Q: An arginine sits on a strand near the end of the sulfur relay protein TusB/DsrH from Acinetobacter. How does the minibinder meet it?

A: Through a loop and the following helix 4, while binder helix 2 lies against a neighboring target helix. All structures and outcomes here are computed, with no experimental check.

Target: MENQIYLIQSDYLKTQIHLSSLSQIADKTDPIILMGEAALHYNSSSLHIFENVYVLQADKLLVNMEMLPSNLKFIDYQQFAKIILQSKHCIRLN

Starting binder: SKSLKELRKEAFAINRAILSEVDKEASSAEEKAQLLLERFKSNPRFRELMEMIIELEEAGEEQYYESGPEAILFDIAKRSVLQ

Computed backbone of the complex, before any changes:
């Protein structure tokens, strides 16, 4: 099965807009990757429907570990590259 | 000194060459990801280019964002070689 990967690399305010759009267009099985300031939206209600939401280990300090959603996973750069290599379909939202 | 555009052009060429090598040498995405990151980190010219690119980007030069797996893998390489 080929999924569409969404990589969100926008600032805090733009990320809110991107997440609203994703809730309308993305499939619940599509990987969502939050990088940088976008990771501050880790607990957004717009992400609840997605099965796989990823945050980089490098951005871990932006996430409250006591309040982790069950669909959120931390990945290192090797795991990130693997995810990209498994799918030929990815879109960057910045 | 070289421009950000010129530095990126050379770095993308190295990135494509390494991706091509890895694609021929490994079969699974996991093996490819491991080998790819090892090759980026062990390439002195690639590391030098990434350092210059990051320095110019932090100085307020134009940011470059493309979609697609090659461009995202380039970003991963850039971030991984300097850790």
């Amino acid at each position: 099965m080929e999924n569409q990967i969404y990589l969100i690399q926008s600032d805090y305010l733009k990320t809110q807009i991107h997440l609203s759009s994703l809730s309308q267009i993305a499939d619940k099985t599509d990987p969502i990757i939050l990088m940088g300031e976008a990771a501050l939206h880790y607990n957004s209600s717009s992400l609840h429907i997605f099965e796989n939401v990823y945050v980089l280990q490098a951005d871990k300090l932006l996430v409250n570990m006591e309040m982790l959603p069950s669909n959120l996973k931390f990945i290192d750069y090797q795991q990130f590259a693997k995810i990209i290599l498994q799918s030929k379909h990815c879109i960057r939202l910045n | 000194s070289k421009s950000l555009k010129e530095l990126r052009k050379e770095a993308f060429a190295i990135n494509r060459a390494i991706l091509s090598e890895v694609d021929k040498e490994a079969s699974s995405a996991e093996e490819k990801a491991q080998l790819l990151l090892e090759r980026f980190k062990s390439n002195p010219r690639f590391r030098e280019l990434m350092e210059m690119i990051i320095e110019l980007e932090e100085a307020g030069e134009e940011q470059y964002y493309e979609s697609g797996p090659e461009a995202i893998l380039f970003d991963i390489a850039k971030r991984s070689v300097l850790q």

The arginine is target Arg92. Mutations are always in the binder, and each mutant is compared with the reference, the best design so far.

Q: Is S67D/A71G likely to harm binding?

A: No, it is predicted to be neutral, so the reference stays. Binder Ser67 and Ala71 hydrogen-bond with target Arg92, whereas Asp67 and Gly71 only graze it. Those bonds seem dispensable.

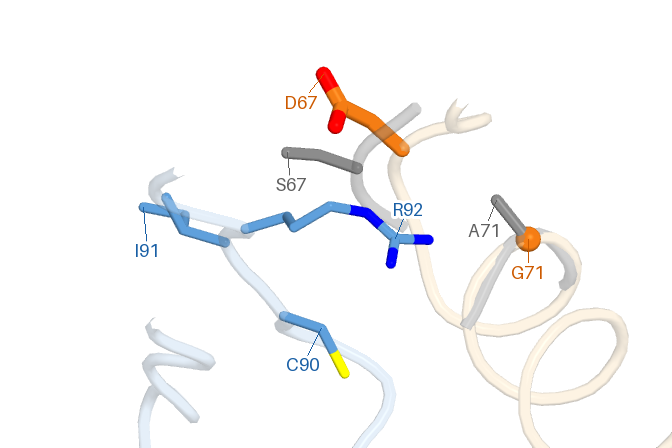
S67D/A71G beside target Cys90, Ile91 and Arg92, with old side chains gray, new ones orange and target residues blue. In every panel, a dashed line is a polar contact in that particular model; the text counts only contacts that most of the models share.

Q: Which should bind more tightly, A33V/Y65H or the reference?

A: The reference, by far. Binder Ala33 nestles against target Gln78, Ala81 and Lys82, and binder Tyr65 against target Arg92 and Asn94. The mutant has no reliable placement. Branched valine may crowd the target helix, though histidine could contribute.

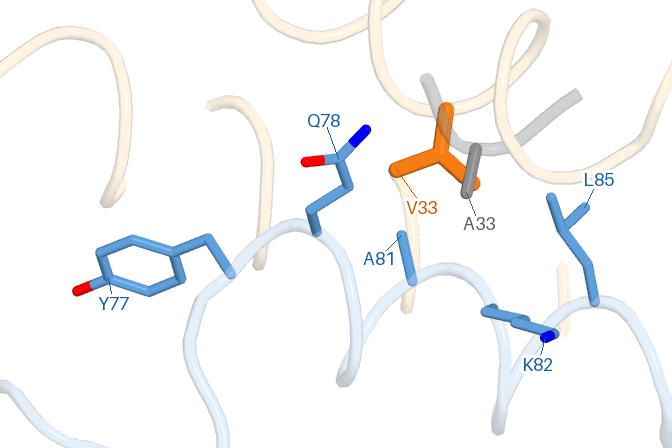
A33V near target Gln78, Ala81 and Lys82.

Q: Does A29E/A33E tend to improve or spoil binding?

A: It is predicted to spoil it badly, leaving no trustworthy complex. Binder Ala29 originally touches target Gln86. Glutamate at 33 probably forces bulk and charge into the close fit against target Ala81.

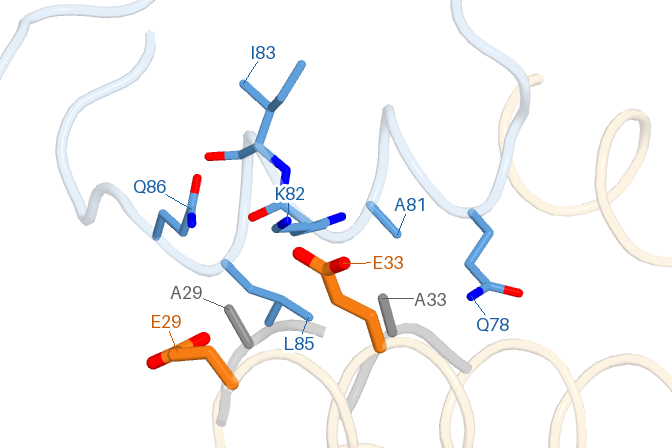
A29E/A33E overlaid on the reference pose, near target Ala81, Lys82 and Gln86.

Q: Is L37E/I76Y predicted to bind more strongly?

A: No, much more weakly, with its position uncertain. Binder Leu37 covers target Tyr77 and Gln78, and binder Ile76 meets target Tyr77, Phe80 and Ala81. A charge and a bulky ring could each disrupt this largely hydrophobic packing.

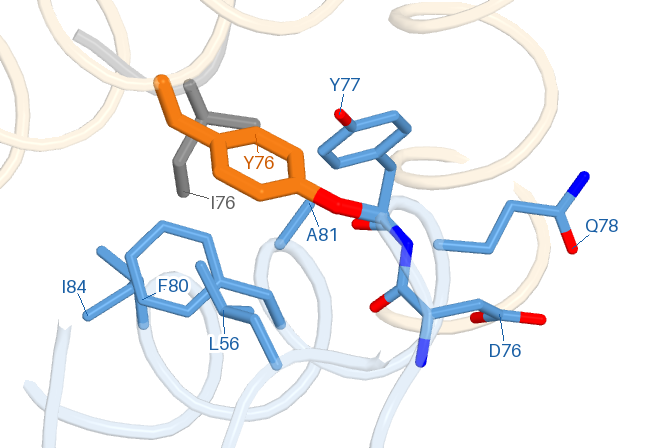
I76Y near target Tyr77, Phe80 and Ala81.

Q: Would E30R/L37P be expected to raise or lower binding?

A: Lower it sharply, with no convincing docking. Binder Glu30 forms a salt bridge with target Lys82, which arginine would likely repel. Proline may also distort helix 2 where Leu37 meets the target.

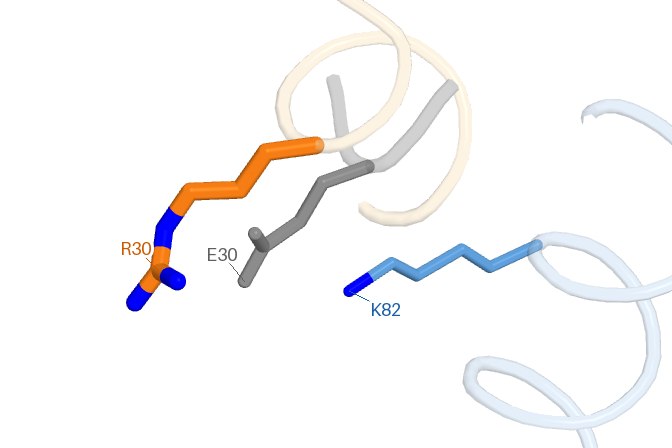
E30R overlaid on the reference pose, beside target Lys82.

Q: Is A33E/L73E likely to be harmful?

A: Yes, very: the prediction finds no dependable arrangement. Besides replacing Ala33, it removes binder Leu73 from target Ala81, Ile84 and Leu85, a greasy patch where burying a carboxylate should be costly.

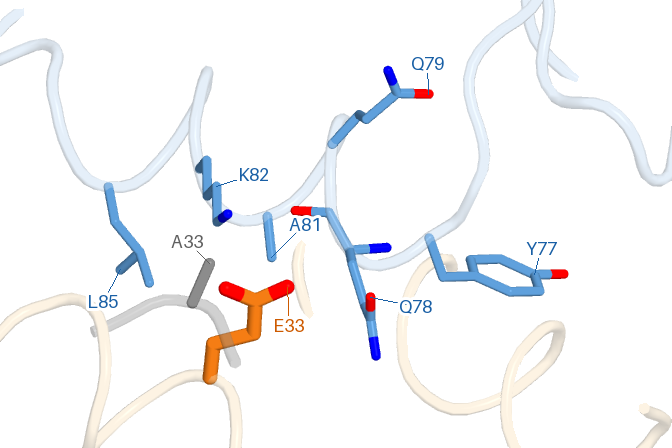
A33E near target Gln78, Ala81 and Lys82.

Q: Between A29Y/R79T and the reference, which looks tighter?

A: The reference, by a wide predicted margin. Binder Tyr29 keeps target Gln86 and adds Leu85. Binder Arg79 lies along target Met35 and Tyr77, but the shorter threonine reaches only Tyr77. Lost reach may matter, or tyrosine may fit poorly despite touching more.

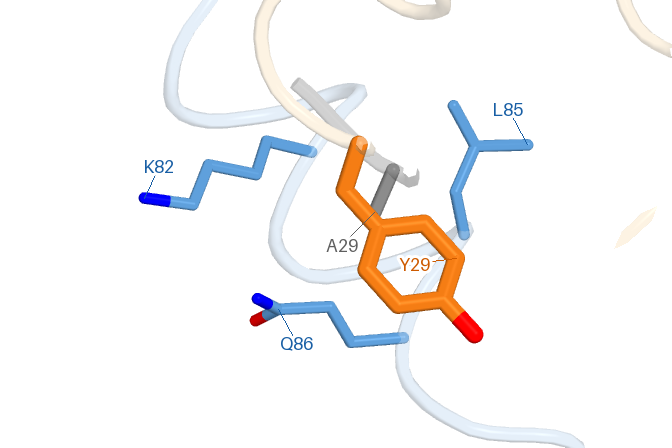
A29Y near target Lys82, Leu85 and Gln86.

Q: Should Q34T/A71P help or hurt binding?

A: Neither, it seems, so the reference stays. Binder Thr34 hydrogen-bonds to target Gln78, where glutamine simply rested, and binder Pro71 keeps the backbone bond to target Arg92. Proline is plausibly tolerated this early in a helix.

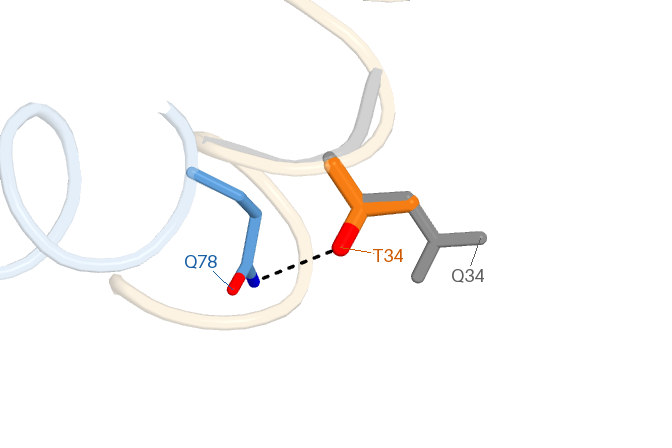
Q34T beside target Gln78.

Q: Does A33E/Y65M appear to bind more strongly?

A: No, it is predicted to be far weaker and cannot be placed with confidence. Methionine removes the ring lying against target Arg92 and Asn94, but suspicion falls on binder Glu33, which fares badly with every partner mutation.

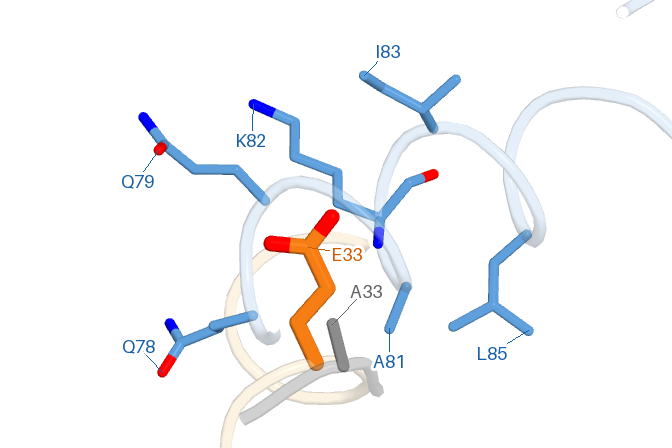
A33E overlaid on the reference pose, near target Gln78, Ala81 and Lys82.

Q: Would Y65L/P69Q be expected to raise or lower binding?

A: Raise it, most likely, and this becomes the reference. Binder Pro69 rests on target Lys88 and Cys90. Glutamine keeps these, adds packing on target Ile84, and hydrogen-bonds to the backbone of Ile84 and Ser87. Binder Leu65 merely brushes target Asn94, and binder Ala29 leaves target Gln86. The new bonds are a plausible cause, though neither mutation is isolated.

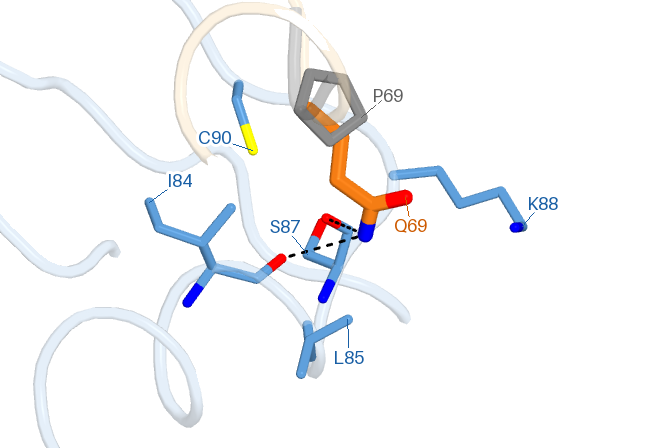
P69Q near target Ile84, Ser87, Lys88 and Cys90.

Q: Is S67N/S80A likely to damage binding?

A: No, it is predicted to help, and both mutations carry forward. Binder Asn67 keeps serine's bond to the backbone of target Arg92 and adds packing on Ile91 and Arg92. Binder Ala80 touches target Tyr77 as serine does, while binder Ile72 loses target Phe80. The fuller strand contact may help, as may alanine's preference for helices.

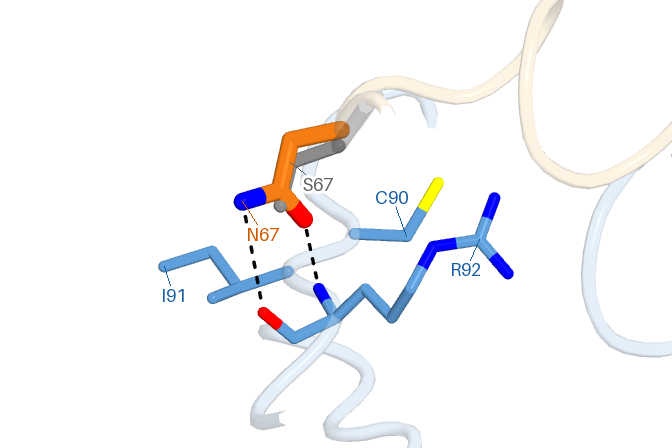
S67N beside target Cys90, Ile91 and Arg92.

Q: Which should hold the target better, E66I/L73K or the reference?

A: The reference, by a long way; the mutant has no settled pose. Binder Glu66 bonds to target Arg92 through its backbone, which isoleucine could in principle preserve. The likelier problem is binder Lys73 bringing charge to target Ala81, Ile84 and Leu85.

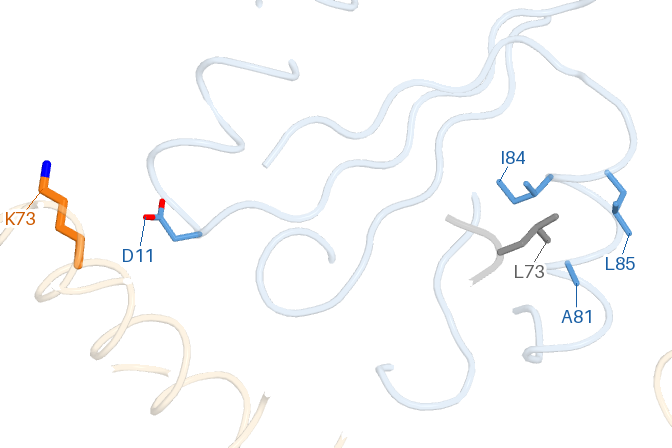
L73K overlaid on the reference pose, near target Ala81, Ile84 and Leu85.

Q: Does A33T/Q34N tend to improve or spoil binding?

A: It spoils predicted binding greatly. Binder Thr33 keeps alanine's partners, and binder Asn34 hydrogen-bonds to target Gln78. Binder Leu37 gains target Ala81, but it and binder Ala80 lose target Tyr77, and binder Glu30 stops packing on target Lys82. Extra bulk at 33 may shift the helices.

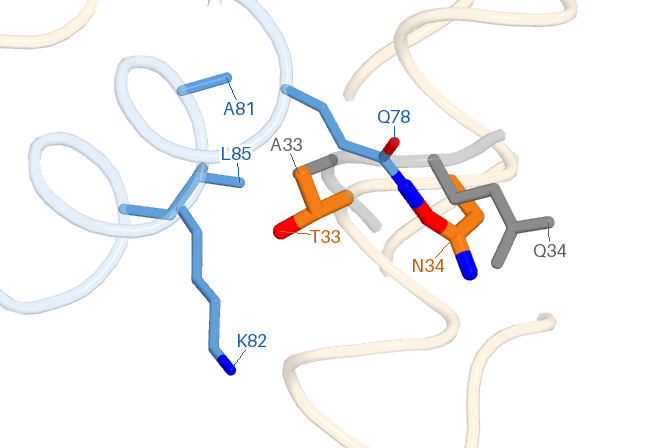
A33T/Q34N near target Gln78, Ala81 and Lys82.

Q: Is Q69D/I76E predicted to bind more strongly?

A: No, far more weakly, without a credible complex. Aspartate lacks the amide with which binder Gln69 can donate bonds to the target backbone, and glutamate puts charge where binder Ile76 meets target Phe80 and Ala81. Either could be responsible.

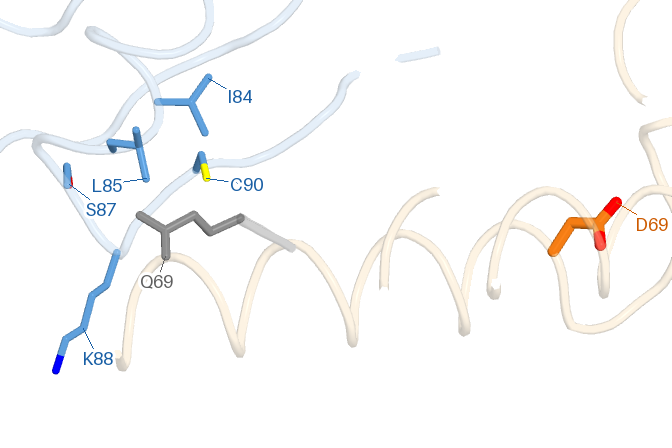
Q69D overlaid on the reference pose, near target Ile84, Ser87 and Cys90.

Q: Would N15S/D75F be expected to raise or lower binding?

A: Lower it greatly, leaving the docking uncertain. Binder Asn15, in helix 1, has no lasting target contact, whereas binder Asp75 forms a salt bridge with target Arg92. Phenylalanine cannot pair with that charge, making it the likelier cause.

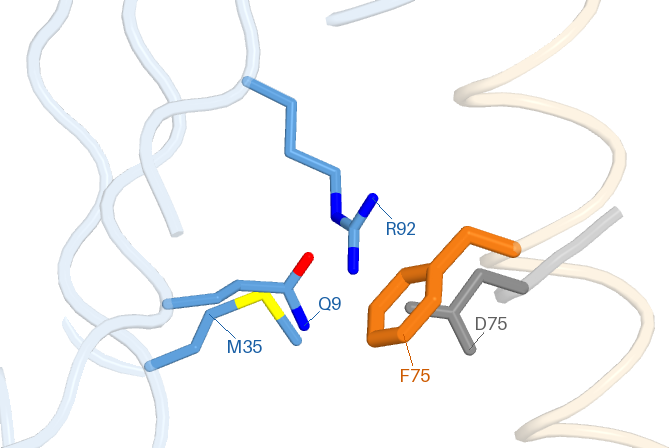
D75F near target Gln9, Met35 and Arg92.

Q: Is K32P/Q34N likely to be harmful?

A: Yes, severely, in the prediction. Binder residue 32 only skims target Leu85 before and after, and binder Asn34 hardly reaches target Gln78. Binder Ile72 gains target Arg92, but binder Glu30 and Ala33 lose packing on target Lys82 and Gln78 respectively. Proline may distort helix 2, although Asn34 also appears in another poor mutant.

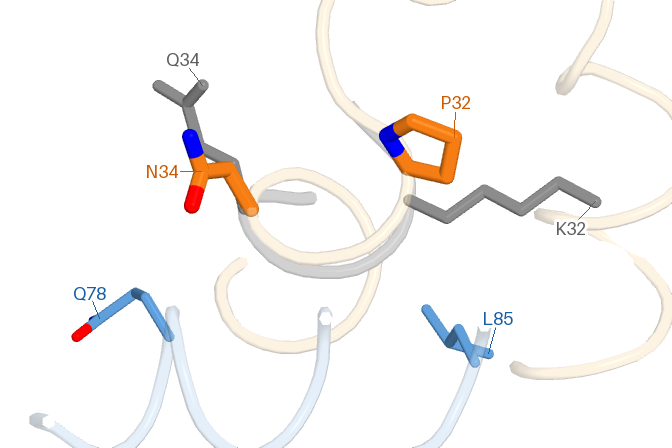
K32P/Q34N near target Gln78 and Leu85.

Q: Which is predicted to be tighter, L65N/Q69E or the reference?

A: The reference. There, binder Leu65 rests on target Arg92 and Asn94; asparagine gives up Arg92 and hydrogen-bonds to Asn94. Binder Glu69 touches target Ile84 but loses Cys90 and the backbone bonds, probably because a carboxylate cannot donate them. Added packing by binder Ala29 and Ile72 apparently does not compensate.

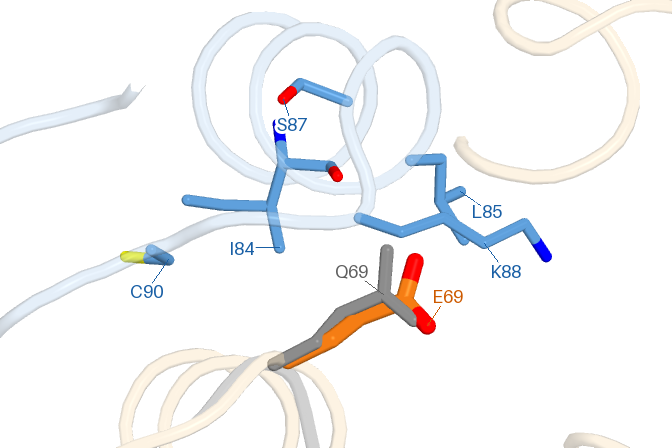
Q69E near target Ile84, Ser87 and Cys90.

Q: Should L73Y/R79F improve or spoil binding?

A: It should spoil it badly; no reliable pose emerges. Tyrosine may be too large for binder Leu73's place against target Ala81, Ile84 and Leu85. Phenylalanine may not follow binder Arg79's path along target Met35 and Tyr77.

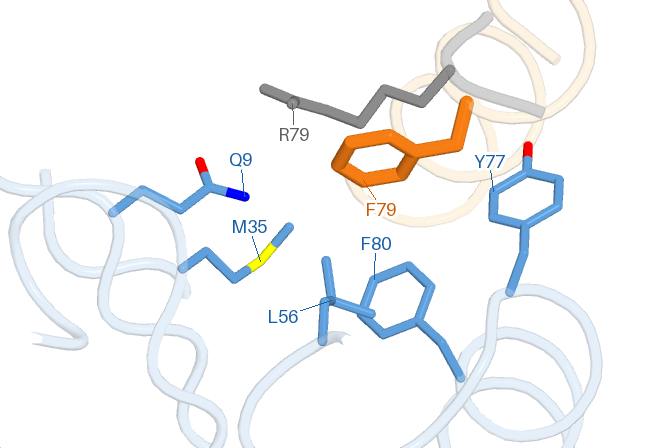
R79F near target Met35, Tyr77 and Phe80.

Q: Is E30D/F40W predicted to bind more strongly?

A: Yes, it appears to, and it becomes the reference. Binder Asp30 retains the packing and salt bridge with target Lys82. Binder Trp40 just touches target Ala81, where phenylalanine has no steady contact, and binder Gln34 leaves target Gln78. These contacts do not explain the gain.

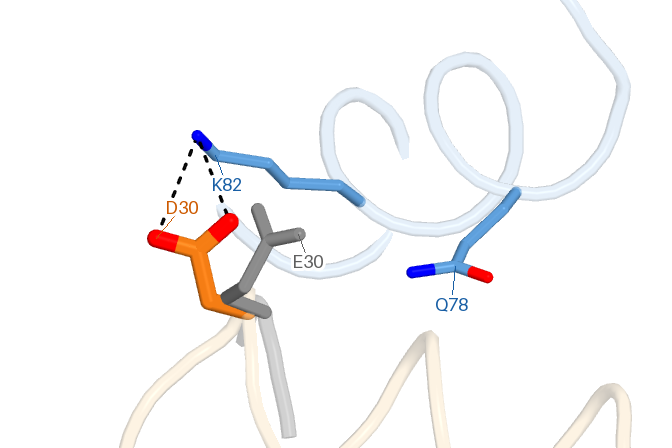
E30D near target Gln78 and Lys82.

Q: Which design is best overall?

A: The one carrying E30D/F40W/Y65L/S67N/P69Q/S80A. It is predicted to bind far better than the start, with a confidently modelled interface.

Final binder: SKSLKELRKEAFAINRAILSEVDKEASSADEKAQLLLERWKSNPRFRELMEMIIELEEAGEEQYLENGQEAILFDIAKRAVLQ

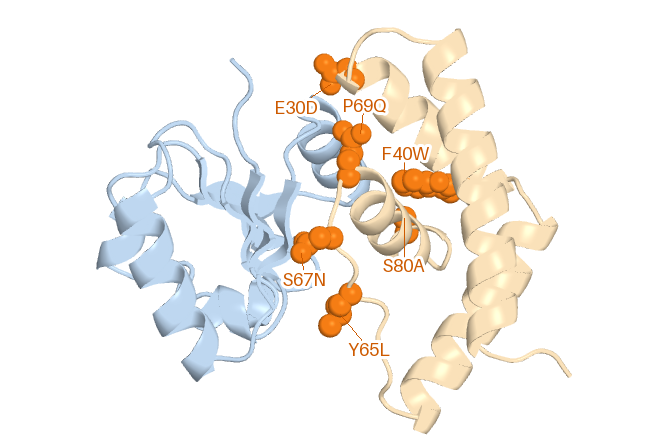
The final complex, with the target pale blue, the binder pale orange and the changed side chains as orange spheres.

Q: What does this target want from a binder?

A: The predictions favor a hydrophobic core with polar anchors, though paired mutations make each position's role an inference. Binder Leu37, Ile72, Leu73 and Ile76 supply medium aliphatic side chains against the target helix from Tyr77 to Leu85, and tiny Ala33 allows a close approach. Binder Arg79 reaches along target Met35 and Tyr77, with small Ala80 alongside.

Around that core, they favor acids at binder 30 and 75 for target Lys82 and Arg92, and amides at 67 and 69 to bond with the target backbone. Leu65 and Trp40 accompany gains, while binder 34 and 71 tolerate some change.

They disfavor anything larger than alanine at 33, charges or large rings in the core, an acid at 69, proline within helix 2, and losing either salt bridge.